Scientist: The target is a bacterial phosphoesterase: MKIVVMSDTHLERVTDRFESLCAAYCEGADLVIHLGDWARHSVLNFLERYPLEAVAGNMDDSGIHERLPVKKVIRVRGHRLGIIHGWGSPVGLRHRLMDEFENVEAILFGHTHQALQLVEHGIFWFNPGSVYLGRGERANSLGILNIEDRITGEIVTL
The starting minibinder is: MRRRFRRPRTSVGDFSPEERELLRRLARLDARLEFMAENAPGWSEADDAVMDILDELGYDTEDDEFYAVFRAFKRQ
Where do they meet?

Colleague: Mainly along the target's loop from W87 to G92. Binder D30 hydrogen-bonds to S89, while V50, M51, L54 and F70 cover P90 and V91. Nearby, binder D47 and D48 form salt bridges with target R135. All structures and binding outcomes here are computational predictions, and none comes from an assay.

Scientist: Taking that binder as the parent sequence, is the E34A/E38Y/E62L variant worse at binding?

Colleague: Yes, it's predicted to be far worse, with no reliable placement. In the parent, E34 hydrogen-bonds to target W87, E38 to N58, H85 and H111, and E62 to H95 and the neighboring backbone. Disturbing these polar anchors together may be too much.

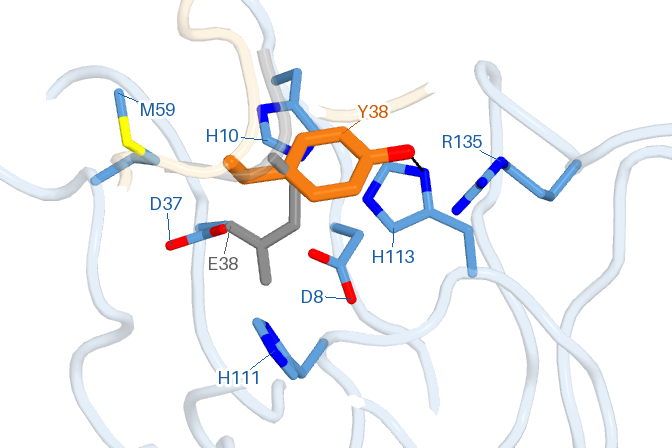
E38Y near target D8, D37 and H111, with the old side chain gray, the new one orange and target residues blue. The close-ups each come from a single predicted structure, whose polar contacts are dashed; some don't hold up in repeat predictions, and the text doesn't count them.

Scientist: How does L33R/N39H look for binding?

Colleague: Poor; predicted binding deteriorates sharply. L33 rests against target S89, and N39 against M59. Arginine puts a charge where leucine offers a nonpolar surface, but without a trustworthy pose, that explanation is a guess.

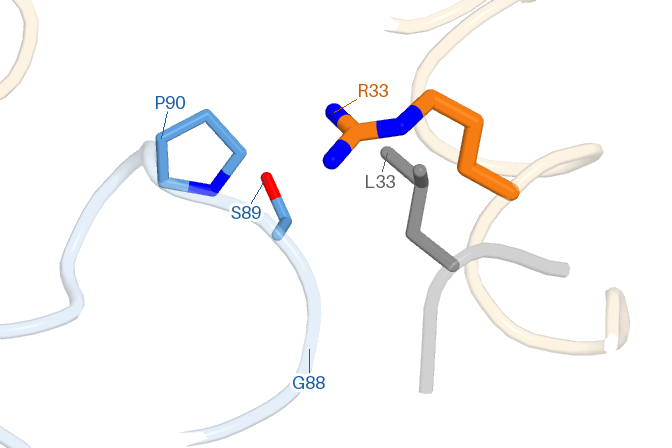
L33R beside target G88, S89 and P90.

Scientist: In what direction, if any, would L26F/L33V move binding?

Colleague: Steeply downward, in the prediction. The leucines, both in the first helix, touch target V91 and S89. The replacements stay hydrophobic, so shape may matter, though the docking is too uncertain to show how.

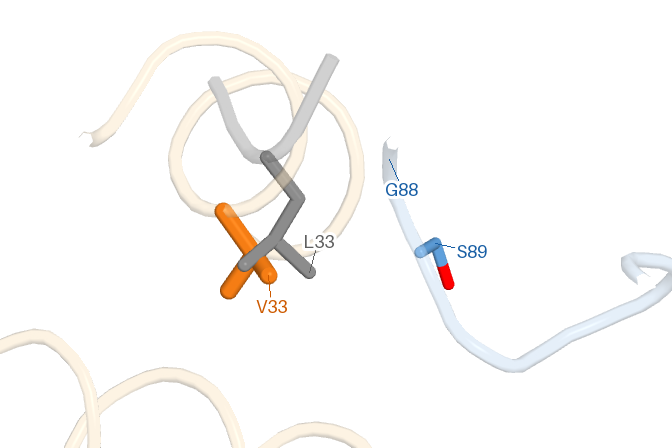
L33V beside target G88 and S89.

Scientist: Does E38K/E62V compromise recognition of the target?

Colleague: Yes, predicted recognition suffers badly, and no dependable pose emerges. Lysine might seem suited to the target's D8 and D37, which lie close to binder E38. But both glutamates' hydrogen bonds are at stake, and valine's side chain can make none.

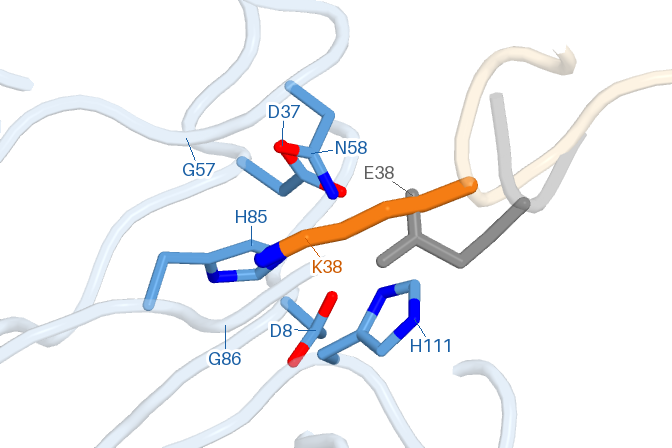
E38K, laid onto the parent's pose, near target D8, D37, N58 and H111.

Scientist: Is D30Q/E62K/F66Y worse at binding than the parent sequence?

Colleague: Yes, far worse as modelled, and its position is unresolved. The mutations alter the partner of target S89, put a positive charge near target R94, and change a ring that only grazes V91. Their effects can't be separated.

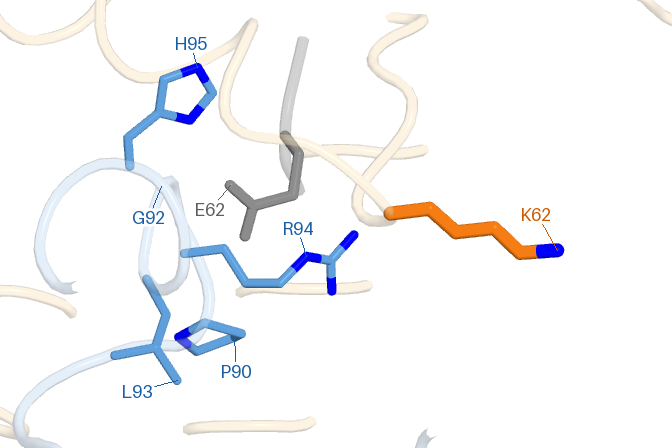
E62K, laid onto the parent's pose, near target G92, R94 and H95.

Scientist: How does W43F/M51Y look?

Colleague: Promising: predicted binding improves, and this becomes the parent sequence. Both sit in the second helix. F43 lies against target H111, whereas tryptophan lay against R135. Y51 keeps methionine's contact with target P90 and adds a hydrogen bond to Q114. A ring with a polar tip plausibly suits that mixed surface, though either mutation could be responsible.

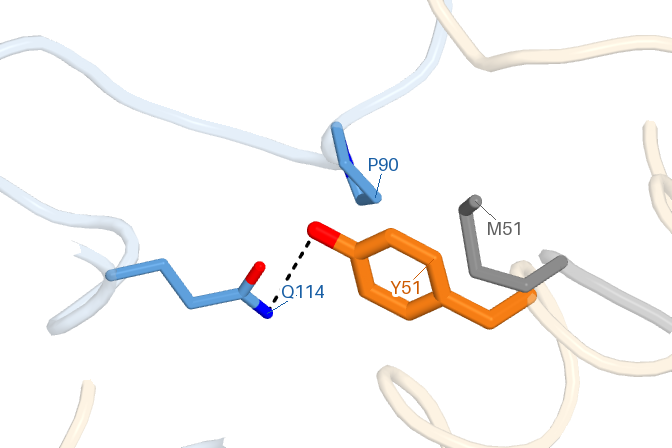
M51Y with target P90 and Q114.

Scientist: Which way, if any, would D30E/F43Y/Y51M move binding?

Colleague: Far downward, by prediction. The longer E30 touches target S89 but loses aspartate's hydrogen bond, and M51 gives up the bond to Q114. Y43 gains one to target H111, apparently without compensating.

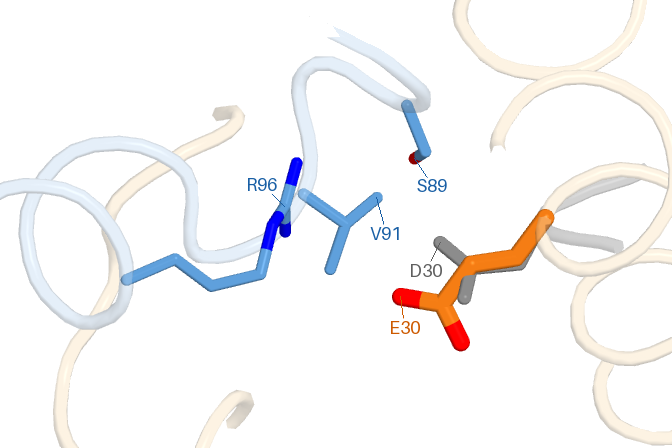
D30E near target S89, V91 and R96.

Scientist: Does L33M/E62P/D64E compromise recognition?

Colleague: Yes, it's expected to. M33 preserves the contacts with target G88 and S89. But P62 trades glutamate's hydrogen bonds for contact with V91, and neighboring binder T61 loses its backbone bond to G92, so proline may distort this loop. E64 also sits near the target's like-charged E120.

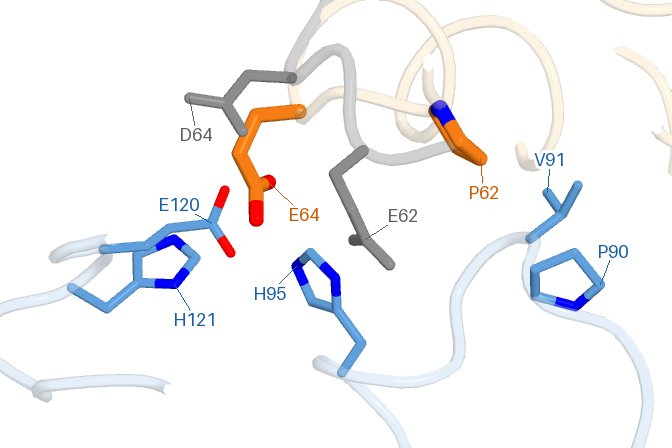
E62P/D64E near target V91, H95, E120 and H121, with the old binder laid onto the new pose.

Scientist: Is E38R/E62Y worse at binding than the parent sequence?

Colleague: Yes, much worse in the model. R38 bonds to the backbone of target H111 and T112, giving up N58 and H85. Y62 lies against target R94, H95, E120 and H121, without glutamate's bonds to the backbone. Binder E34 also loses target W87. The new contacts seem not to repay the losses.

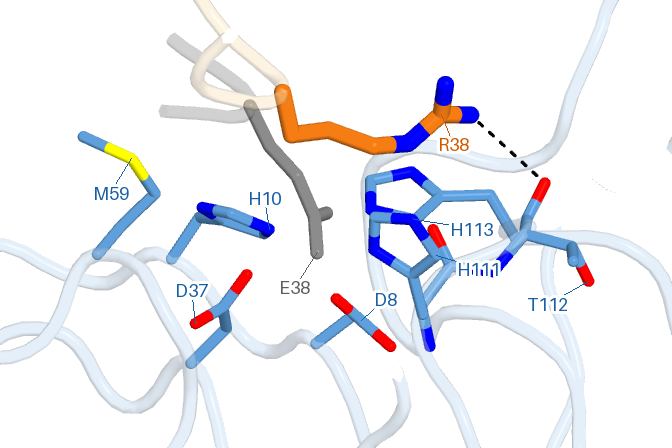
E38R near target D8, D37, H111, T112 and H113.

Scientist: How does D48N/Y51R look for binding?

Colleague: Poor; computed binding weakens. Neutral N48 loses the salt bridge to target R135, and binder D47 loses its own too. R51 still reaches target P90 and Q114, but brings a positive charge near R138. This arginine-rich patch probably prefers acidic partners.

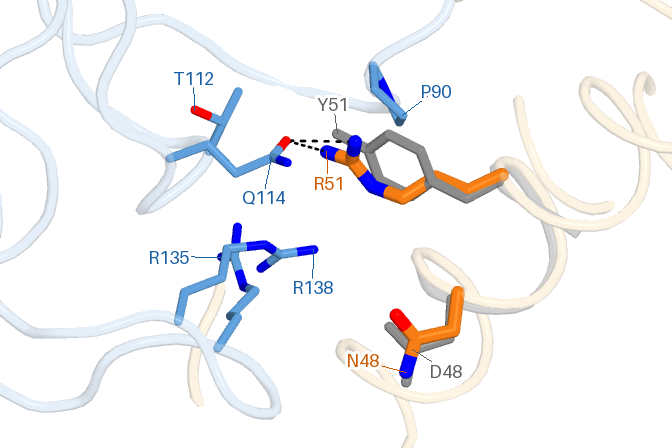
Y51R/D48N with target P90, Q114, R135 and R138.

Scientist: In what direction would E34N/T61A/E62Y take binding?

Colleague: Upward, according to the prediction, so it's the new parent sequence. N34 exchanges target W87 for hydrogen bonds to R96 and the S89 backbone. A61 stays on P90 but loses the backbone bond to G92. Y62 now nestles against target F109, T112, Q114 and L116, hydrogen-bonding to T112, N127 and the Q114 backbone. The same tyrosine sat elsewhere alongside E38R, so its fit may depend on the accompanying mutations.

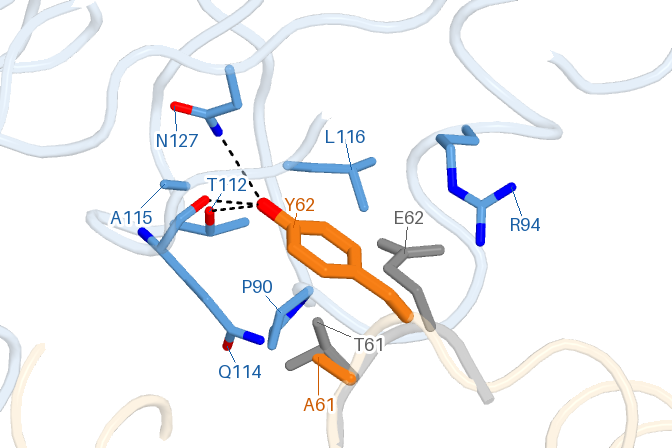
E62Y/T61A with target P90, T112, Q114, L116 and N127, the old binder laid onto the new pose.

Scientist: Does D47A/D60H compromise recognition?

Colleague: Yes, predicted recognition declines. Alanine can't keep the salt bridge to target R135. H60 gains a hydrogen bond to R138, where aspartate only brushed Q114, but binder N34 loses target R96. Removing an acid facing R135 again looks costly, although it isn't the only change.

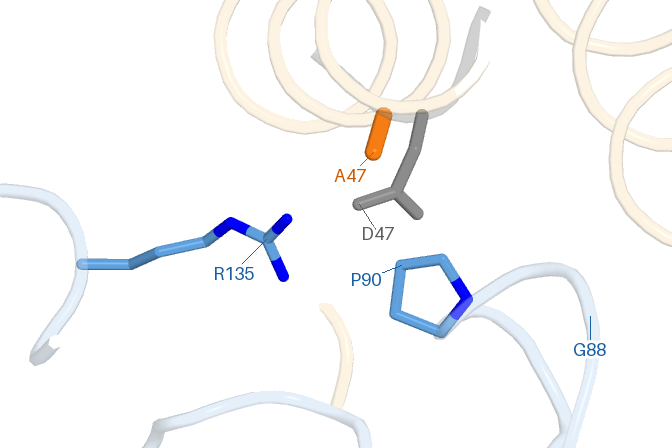
D47A near target G88, P90 and R135.

Scientist: Is L33A/E38M worse at binding than the parent sequence?

Colleague: Yes, it's predicted to be worse. A33 still touches target G88 and S89, but M38 loses glutamate's bond to N58 and finds no lasting partner. The binder shifts, and its links from N34 to target R96 and from D47 to R135 break. That suggests small changes can unsettle distant contacts.

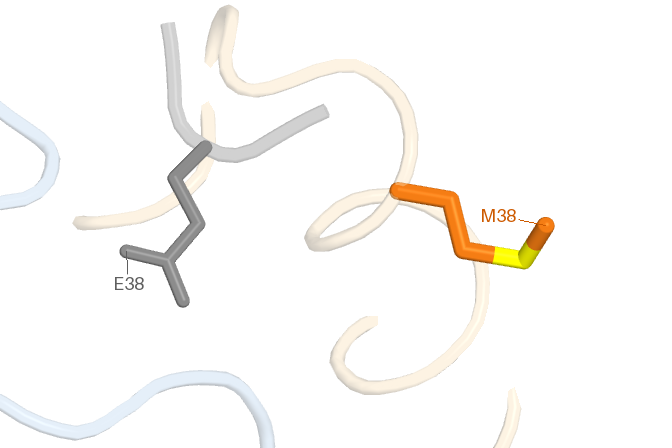
E38M, with the old binder laid onto the new pose and no target residue close enough to draw.

Scientist: How does E21A/F43W/Y62D look?

Colleague: Poor; modelled binding drops. Position 21 has no steady contact either way, and W43 leans on target G88, which phenylalanine only skimmed. D62 keeps the backbone bond to target R94 but loses all the tyrosine side chain's contacts, the likeliest cause.

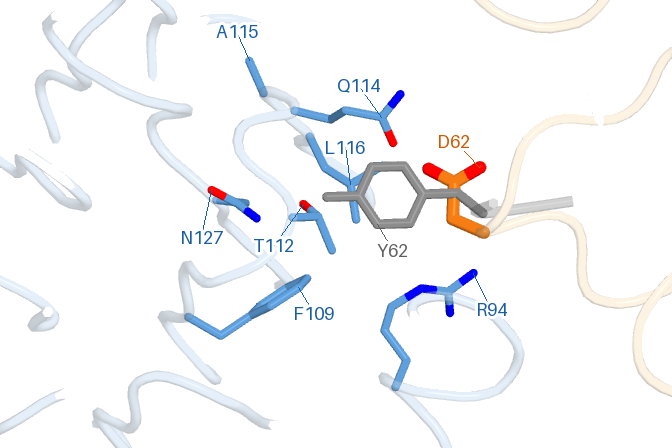
Y62D near target R94, F109, T112, L116 and N127.

Scientist: Where would E38N/A61F/Y62G move binding?

Colleague: Sharply downward, as computed. N38 retains target N58 and adds a bond to the G88 backbone, while F61 extends from P90 to Q114. Yet G62 vacates the tyrosine's pocket, keeping only the backbone bond to R94. Glycine may also loosen the loop.

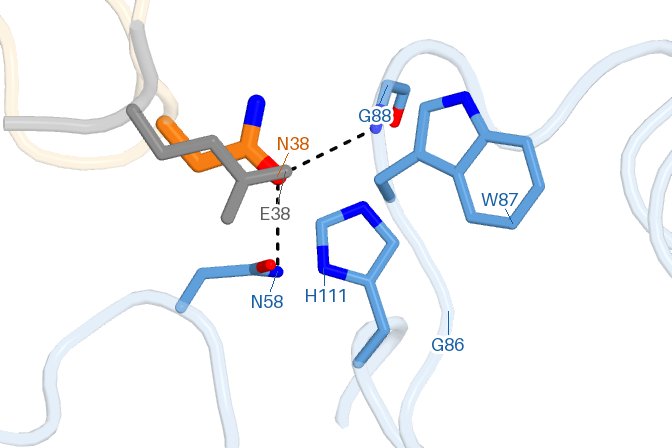
E38N near target N58, W87, G88 and H111.

Scientist: Does E38R/N39G compromise recognition?

Colleague: No, predicted recognition improves, and both mutations are kept. R38 gives up the hydrogen bond to target N58 and lies against N58 and H65. G39 grazes N58 and M59, where asparagine had no stable contact. Binder F43 settles on target H111, and D60 bonds to Q114. Glycine's flexibility may let arginine sit differently than in the earlier E38R variant, but the rest of the binder differs too.

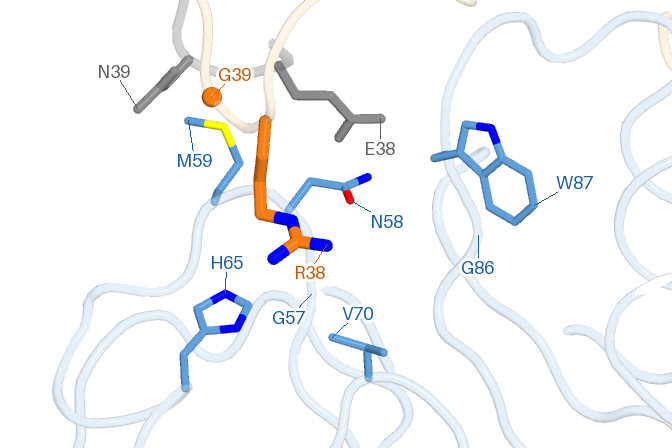
E38R/N39G near target N58, M59, H65 and V70.

Scientist: Which design comes out best overall?

Colleague: That one, with far better predicted binding than the start and a confidently modelled interface. It carries E34N/E38R/N39G/W43F/M51Y/T61A/E62Y: MRRRFRRPRTSVGDFSPEERELLRRLARLDARLNFMARGAPGFSEADDAVYDILDELGYDAYDDEFYAVFRAFKRQ

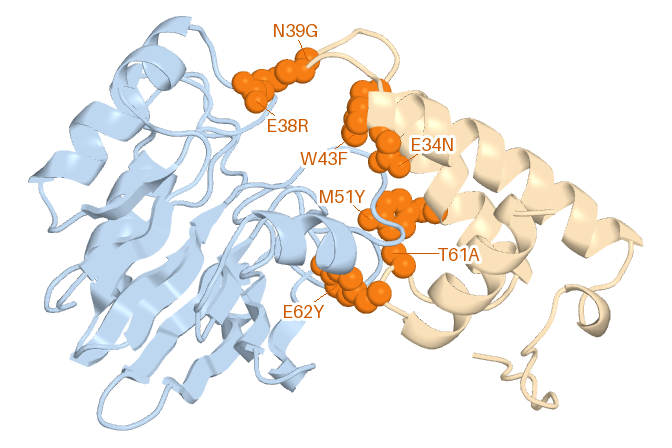
The final complex, with the target pale blue, the binder pale orange and side chains that differ from the start as orange spheres.

Scientist: So what does this target want from a binder?

Colleague: The predictions favor nonpolar cover for its G88 to G92 stretch, from binder L33, F43, V50, Y51, L54, A61, Y67 and F70. Around that, they favor short polar side chains at 30 and 34 for target S89 and R96, and acids at 47 and 48 for R135. At 62 they favor tyrosine, its ring against target F109 and L116 and its hydroxyl available for hydrogen bonds. Arginine at 38 suits target N58 and H65, at least with glycine beside it.

They disfavor shrinking Y62, neutralizing those acids, adding positive charge near target R138, or replacing binder D30 or L33. Every variant combines mutations, so these preferences are inferences, and the same residue can fare differently in different company.